An arginine on a β-strand sits at the centre of this site on the target, an AP2/ERF domain-containing protein. The starting design, a 68-residue minibinder, meets it with both acidic and hydrophobic side chains from its second helix.

Target sequence: MVKSIFLQDGEEIFVDDEDYERVNQYTWTKSYYRDLTKVSNKKVGSLSNFIINDHVQKYKNNDFTKRNLIKKSVLSKRGCRNTSSIYKGVSWCKTKNKWRAYITIQKKRKHLGYFNYETQAAIAYNKAVLKFANGEGYMNVLGKNNNVIEDEYKSPKFQNITRRTSGKFKGVRYHKRDKLYYSTLYINNKLFYIGANKNKDKAALMYNKSIQYIDSDAILNDVPMTDELKEFIDNWEIPERIKALKEGADNE

Starting binder: QSPVDLPGPMFAKLTKKQKQELNAIAQRYEDEKKTSDDLYEAEDQFEEALDRFFDRVFNGGDDDDDDQ

That arginine is Arg173. Every residue numbered above 100 here is the target's, and the rest are the binder's. The structures are predictions and all binding outcomes are inferred from them, with nothing measured. Each candidate is compared with its parent, the best design so far.

## Candidate 1: L6R+E43R+E47D

Leu6 rests against Leu191, and Glu43 pairs with Lys170. Glu47 touches Lys170, hydrogen-bonds to the Gly171 backbone and forms a salt bridge with Arg173. Versus the parent, the variant is predicted to bind more weakly. It cannot be placed reliably. Arg43 may repel Lys170 and Asp47 may fall short of its partners, but the three effects cannot be separated.

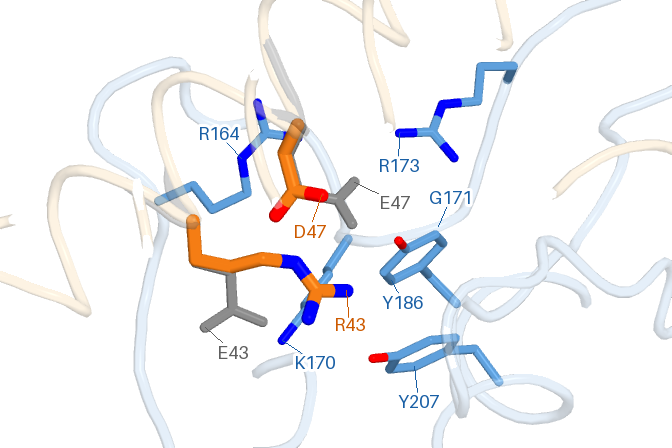
E47D and E43R on the parent's pose near Lys170, Gly171 and Arg173, with old side chains gray, new ones orange and target residues blue. Only one of the repeated predictions is pictured each time, with dashes for its possible hydrogen bonds; the text follows the consensus of the predictions, so the two can differ.

## Candidate 2: A42L

Ala42, in helix 2, has no lasting contact with the target. Predicted affinity shows no real departure from the parent. The binder moves, but leucine finds no partner either, so its extra bulk probably goes unused.

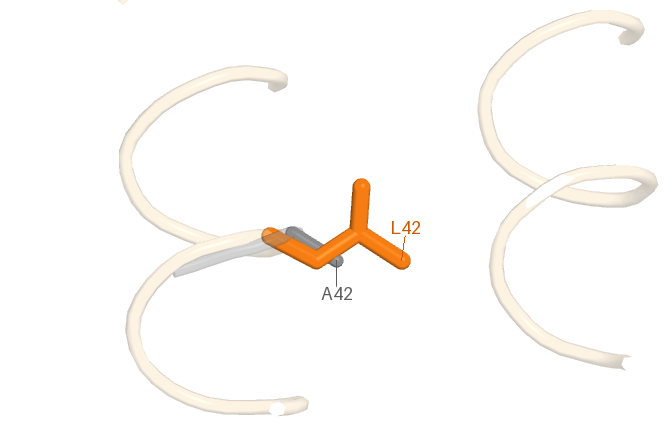
A42L with the parent laid onto the new pose and no target residue close enough to draw.

## Candidate 3: E30Q+L50Y+D51P

Glu30, in helix 1, hydrogen-bonds to Tyr186 and touches Asn189. In helix 2, Leu50 lies against Arg173 while Asp51 bridges Arg164 and Arg173. Computed affinity stands far below the parent's, and no dependable binding mode emerges. Proline is a plausible cause, since it removes a charge and disrupts helices, though the other mutations may contribute.

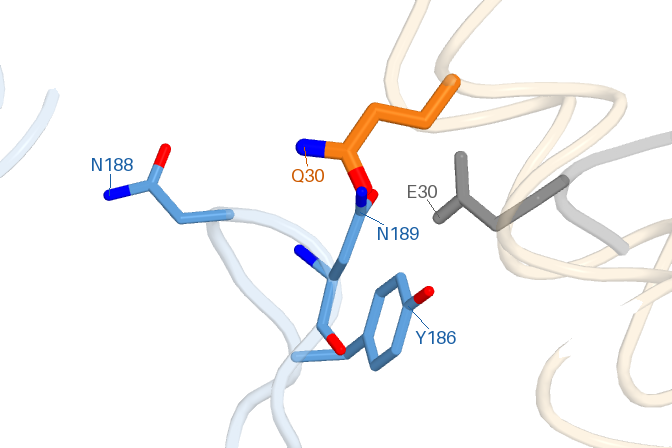
E30Q on the parent's pose, beside Tyr186, Asn188 and Asn189.

## Candidate 4: E32L+Q45R+F58W

Glu32 and Gln45 do not consistently reach the target, while Phe58, late in helix 2, contacts His175 and Tyr182. These mutations are predicted to make the binder more potent, and this becomes the parent. Trp58 keeps both contacts and adds Arg173 and Tyr174, whereas Leu32 and Arg45 stay unengaged. The broader ring may cover this patch better, although the gain belongs to the set.

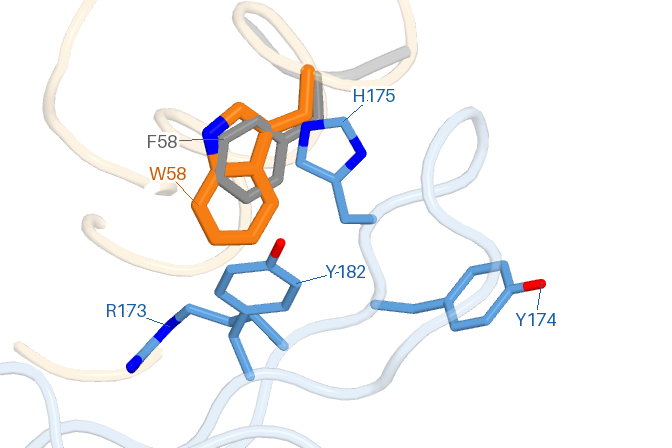
F58W among Arg173, Tyr174, His175 and Tyr182, with the old binder laid onto the new pose.

## Candidate 5: K34L

Lys34, in helix 1, has no regular target partner. Modelled affinity holds steady. Leu34 has none either, which probably explains the indifference. Elsewhere, Asp51 gains a salt bridge to Lys168 and Leu6 leaves Leu191.

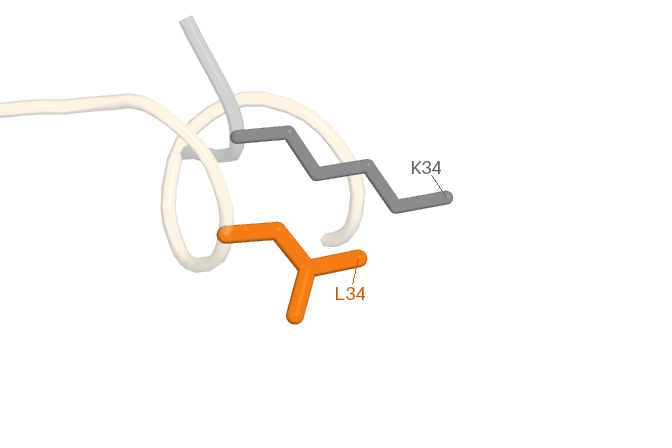
K34L, with no target residue within drawing range.

## Candidate 6: F11V

In this parent, the loop residue Phe11 leans on Tyr193. Predicted affinity is maintained. Valine loses that contact and Asp44 switches from Arg164 to Arg163, suggesting that the ring is dispensable in this arrangement.

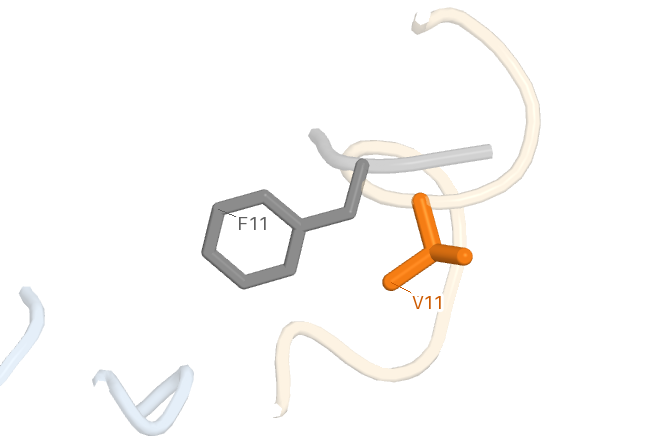
F11V with the parent overlaid on the new pose and no target residue nearby.

## Candidate 7: E48L

Glu48, in helix 2, forms a salt bridge with Arg164 and a hydrogen bond with Ser166. Variant and parent are expected to bind about equally. Leucine only grazes Arg164, but neighbouring acids such as Asp44 may be enough to satisfy that charge.

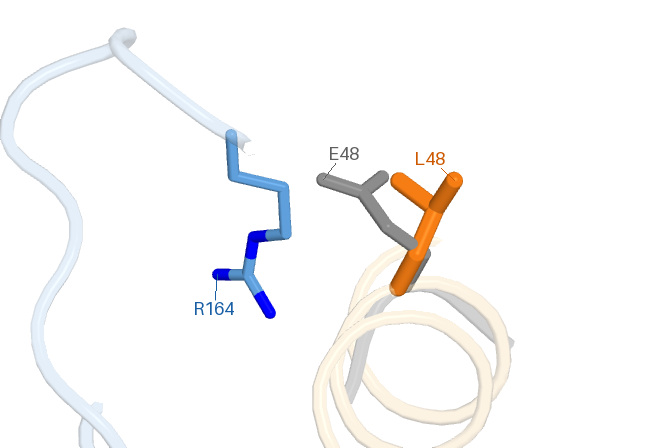
E48L beside Arg164, with the parent laid onto the new pose.

## Candidate 8: D5N

Asp5, on the binder's strand, makes no persistent target contact in this parent. The affinity prediction shows essentially no change. Asn5 is also unengaged, so the charge seems to matter little here. As the binder resettles, Tyr40 reaches Thr119 and Leu142.

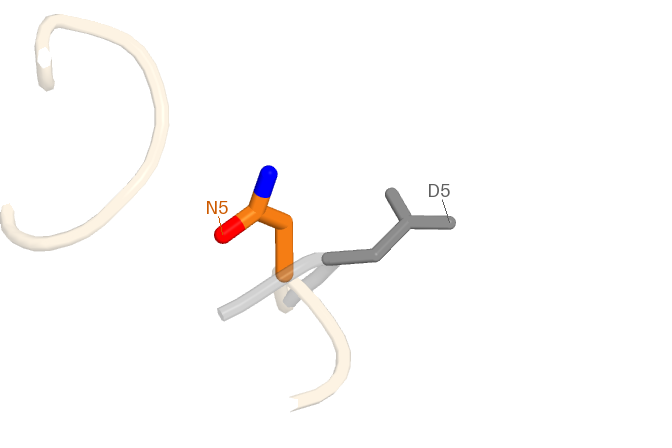
D5N with the parent overlaid on the new pose and no target residue in range.

## Candidate 9: D44Q

Asp44, in helix 2, pairs with Arg164. Computed affinity stands level with the parent's. Glutamine merely brushes Thr165, and Glu47 and Glu48 also lose Arg164, while Tyr40 gains Leu142. These links to Arg164 appear to be expendable.

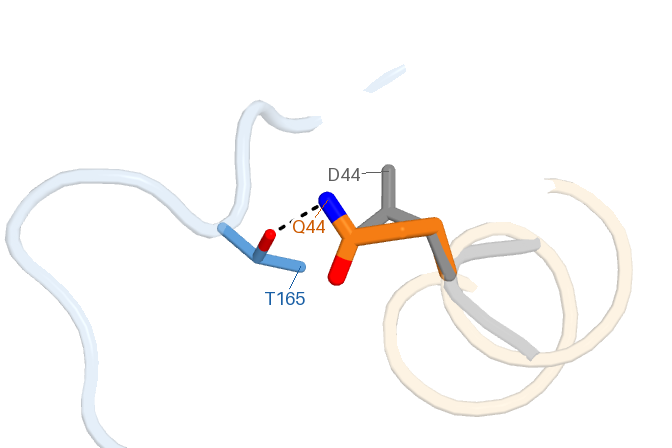
D44Q near Thr165, with the parent laid onto the new pose.

## Candidate 10: F11H

Phe11, which contacts Tyr193, becomes a smaller, more polar ring. The mutation is predicted to leave the binder about equally potent. Histidine has no stable hold on the target, again suggesting that this contact contributes little.

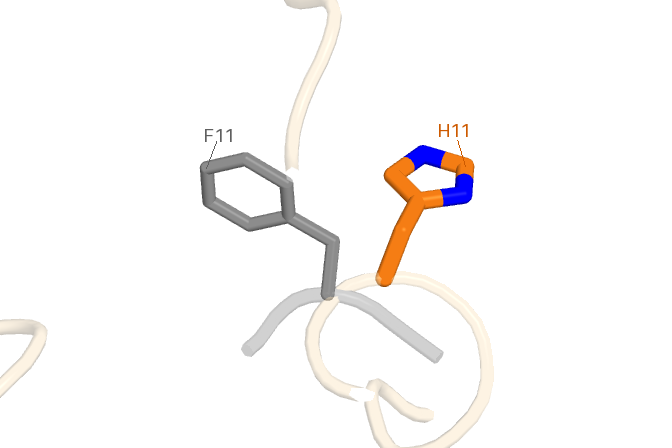
F11H with the parent overlaid on the new pose and no target residue near enough to show.

## Candidate 11: P7I

Pro7, on the binder's strand, only skims Tyr193. Modelled affinity improves, and P7I is carried forward. Ile7 lies against Lys190 and Phe192 and forms backbone-to-backbone hydrogen bonds with Leu191 and Tyr193. Ser2, Pro3 and Val4 settle onto Asn189, although Glu48 and Asp51 lose their bridges to Arg164.

The likely reason is strand pairing. Proline has no backbone NH to donate, whereas isoleucine supplies one and has a branched side chain that favors an extended conformation.

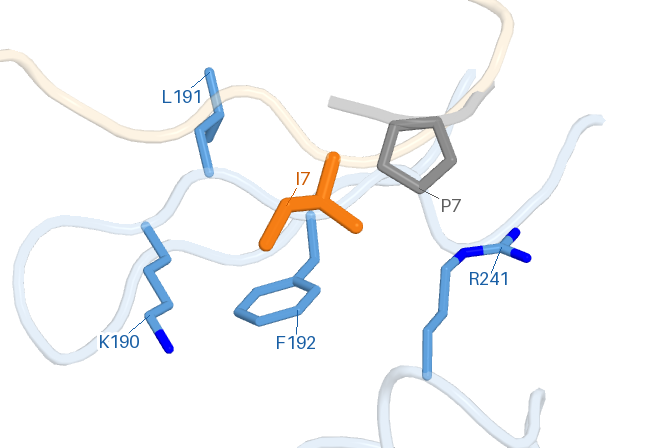
P7I with Lys190, Leu191, Phe192 and Arg241, the old binder laid onto the new pose.

## Candidate 12: F11W

In the new parent, Phe11 sits against Leu191. With that parent as reference, predicted affinity decreases. Tryptophan finds no lasting contact, and binder residues 2 to 4 release Asn189. Smaller residues are tolerated here in the earlier parent, so excess bulk may be the problem, though the backgrounds differ.

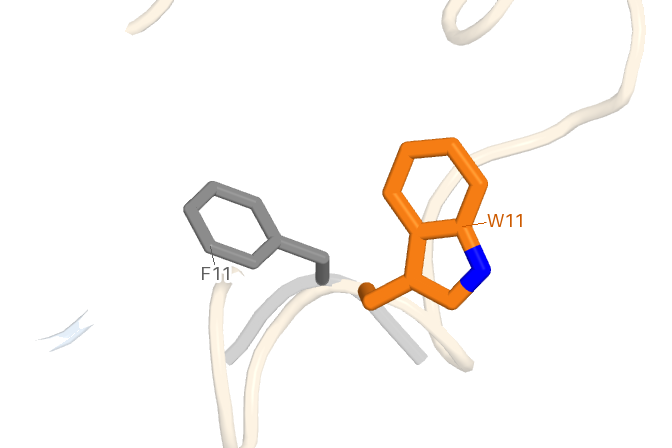
F11W with the parent laid onto the new pose and no target residue close by.

## Candidate 13: V4W

Val4, just before the binder's strand, nestles against Asn189 and Lys190. The variant is predicted to bind far more weakly than the parent. Trp4 contacts Leu191 instead, and Ser2, Pro3 and Asp5 lose their backbone hydrogen bonds to Asn189. The large ring probably pulls this segment out of alignment.

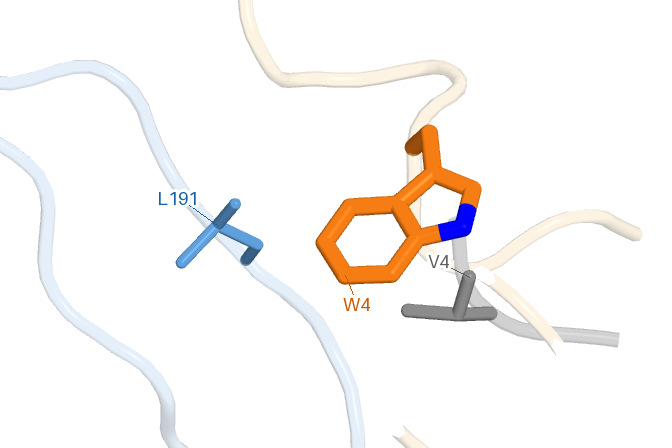
V4W beside Leu191, with the parent overlaid on the new pose.

## Candidate 14: Y29K

Tyr29, in helix 1, rests on Tyr186. The affinity prediction is a decline from the parent. Lysine scarcely reaches Tyr186, and Glu30 loses its hydrogen bond to that residue. A flexible, charged chain is probably a poor substitute for contact between rings.

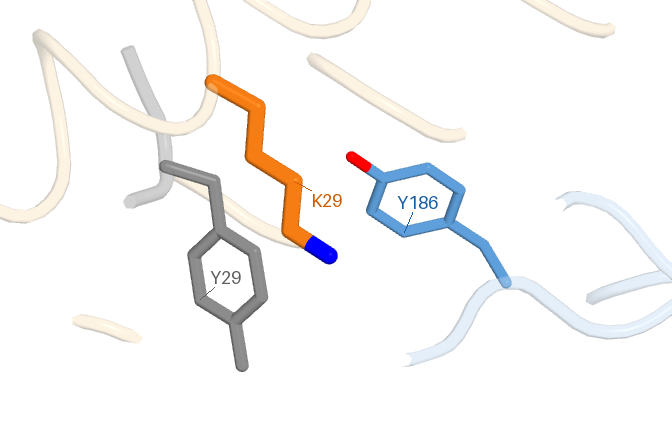
Y29K next to Tyr186.

## Candidate 15: W58Q

Trp58 spans Arg173, Tyr174, His175 and Tyr182. Computed affinity after the mutation stands far below the parent's. Glutamine hydrogen-bonds to His175 and the backbones of Lys176 and Arg177, but gives up Arg173, Tyr174 and Tyr182. The new polar bonds apparently cannot replace a broad aromatic surface.

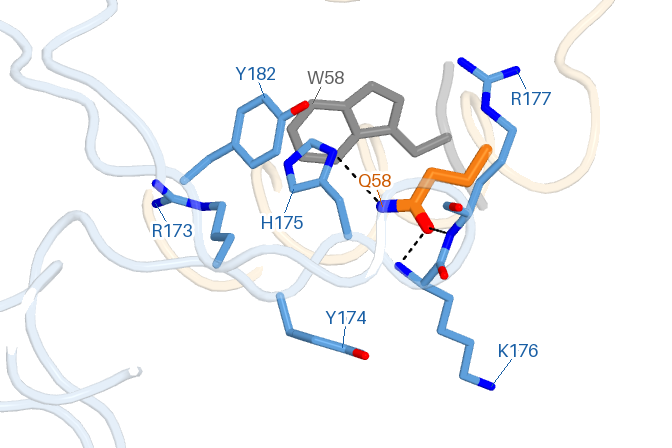
W58Q among Arg173, Tyr174, His175, Lys176, Arg177 and Tyr182.

## Candidate 16: D5E

Asp5 now pairs its backbone with Asn189 and Leu191 and touches Lys190. The mutation is predicted to render the binder more potent, and it is kept. Glu5 makes the same contacts, while Asp51 regains its salt bridge with Arg164. Glutamate generally suits strands better than aspartate, which may help, but the local contacts do not explain the gain.

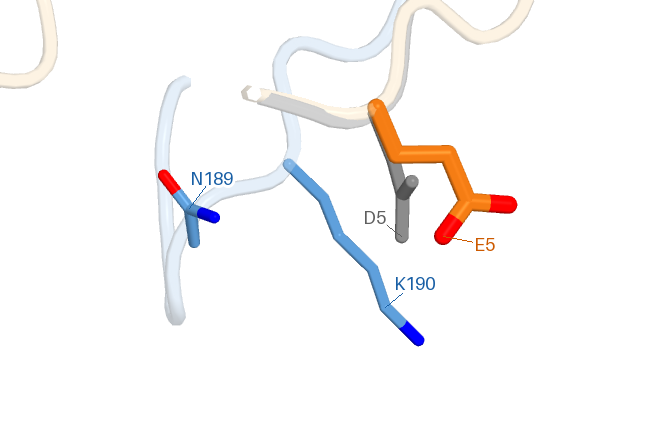
D5E alongside Asn189 and Lys190.

## Candidate 17: E43A+E47K+E48D

Glu43 pairs with Lys170, and Glu47 engages Arg164, Lys170, Gly171 and Arg173. Glu48 has only glancing contact with Arg164 and Thr165. Modelled affinity declines sharply, and the binder's placement becomes uncertain. Removing one negative charge and reversing another beside this basic patch is the likely cause, though no mutation is tested alone.

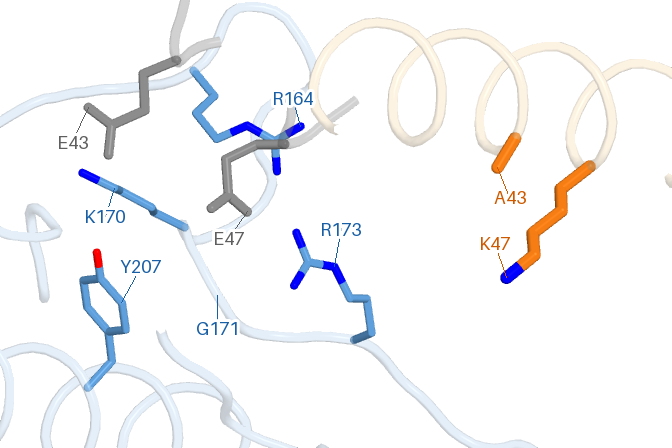
E47K and E43A on the parent's pose, near Arg164, Lys170, Gly171 and Arg173.

## Candidate 18: V4P

Val4 contacts Asn189 and Lys190 in the parent. Following the mutation, predicted affinity decreases greatly. Pro4 keeps neither contact, and Leu39 and Tyr40 slip off Tyr117 and Gly143, respectively. Like tryptophan, proline may spoil the fit leading into the strand, in this case by constraining the backbone.

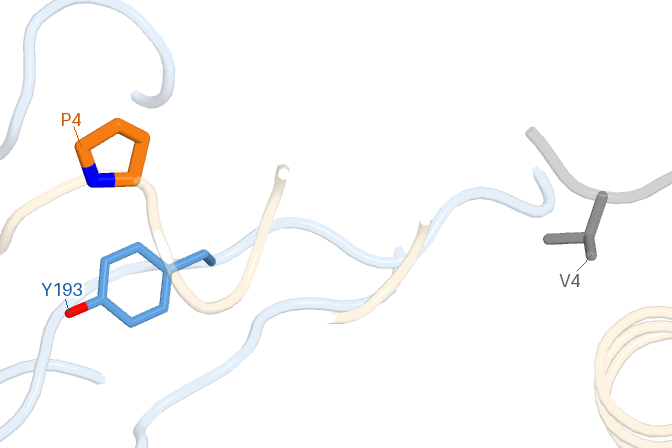
V4P with Tyr193 shown and the parent laid onto the new pose.

## What this target wants

The best design is candidate 16, which carries D5E+P7I+E32L+Q45R+F58W and is predicted to bind far better than the start, with a confidently modelled interface.

Final binder: QSPVELIGPMFAKLTKKQKQELNAIAQRYEDLKKTSDDLYEAEDRFEEALDRFFDRVWNGGDDDDDDQ

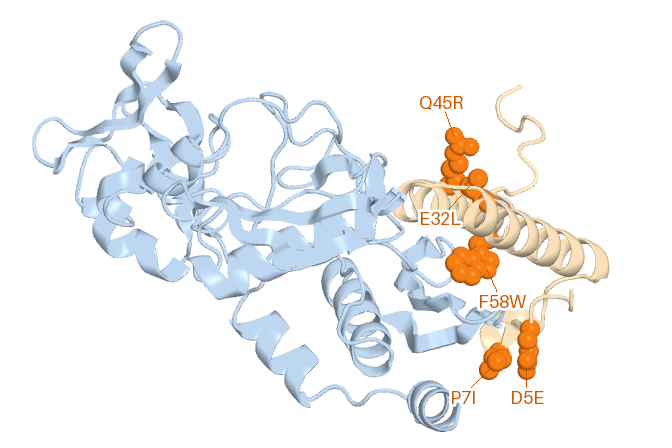
The final complex, with the target pale blue, the binder pale orange and side chains that differ from the start as orange spheres.

The predictions favor a binder strand that pairs with the target from Asn189 to Tyr193, with compact valine at position 4 and the strand-friendly Glu5 and Ile7. They also favor aromatic rings on the helices: Tyr29 against Tyr186, and Trp58 across Arg173 to His175 and Tyr182.

Helix 2 is best left acidic where Glu43, Glu47 and Asp51 face the patch formed by Arg164, Lys170 and Arg173, though that evidence comes from combined mutations. Binder positions 34, 42, 44 and 48 each tolerate the single substitution tried.

The predictions argue against proline at position 4 or 7, tryptophan at 4 or 11, and flexible polar replacements for the rings at 29 and 58. Less directly, they also disfavor proline within helix 2 and positive charge facing the target's basic patch.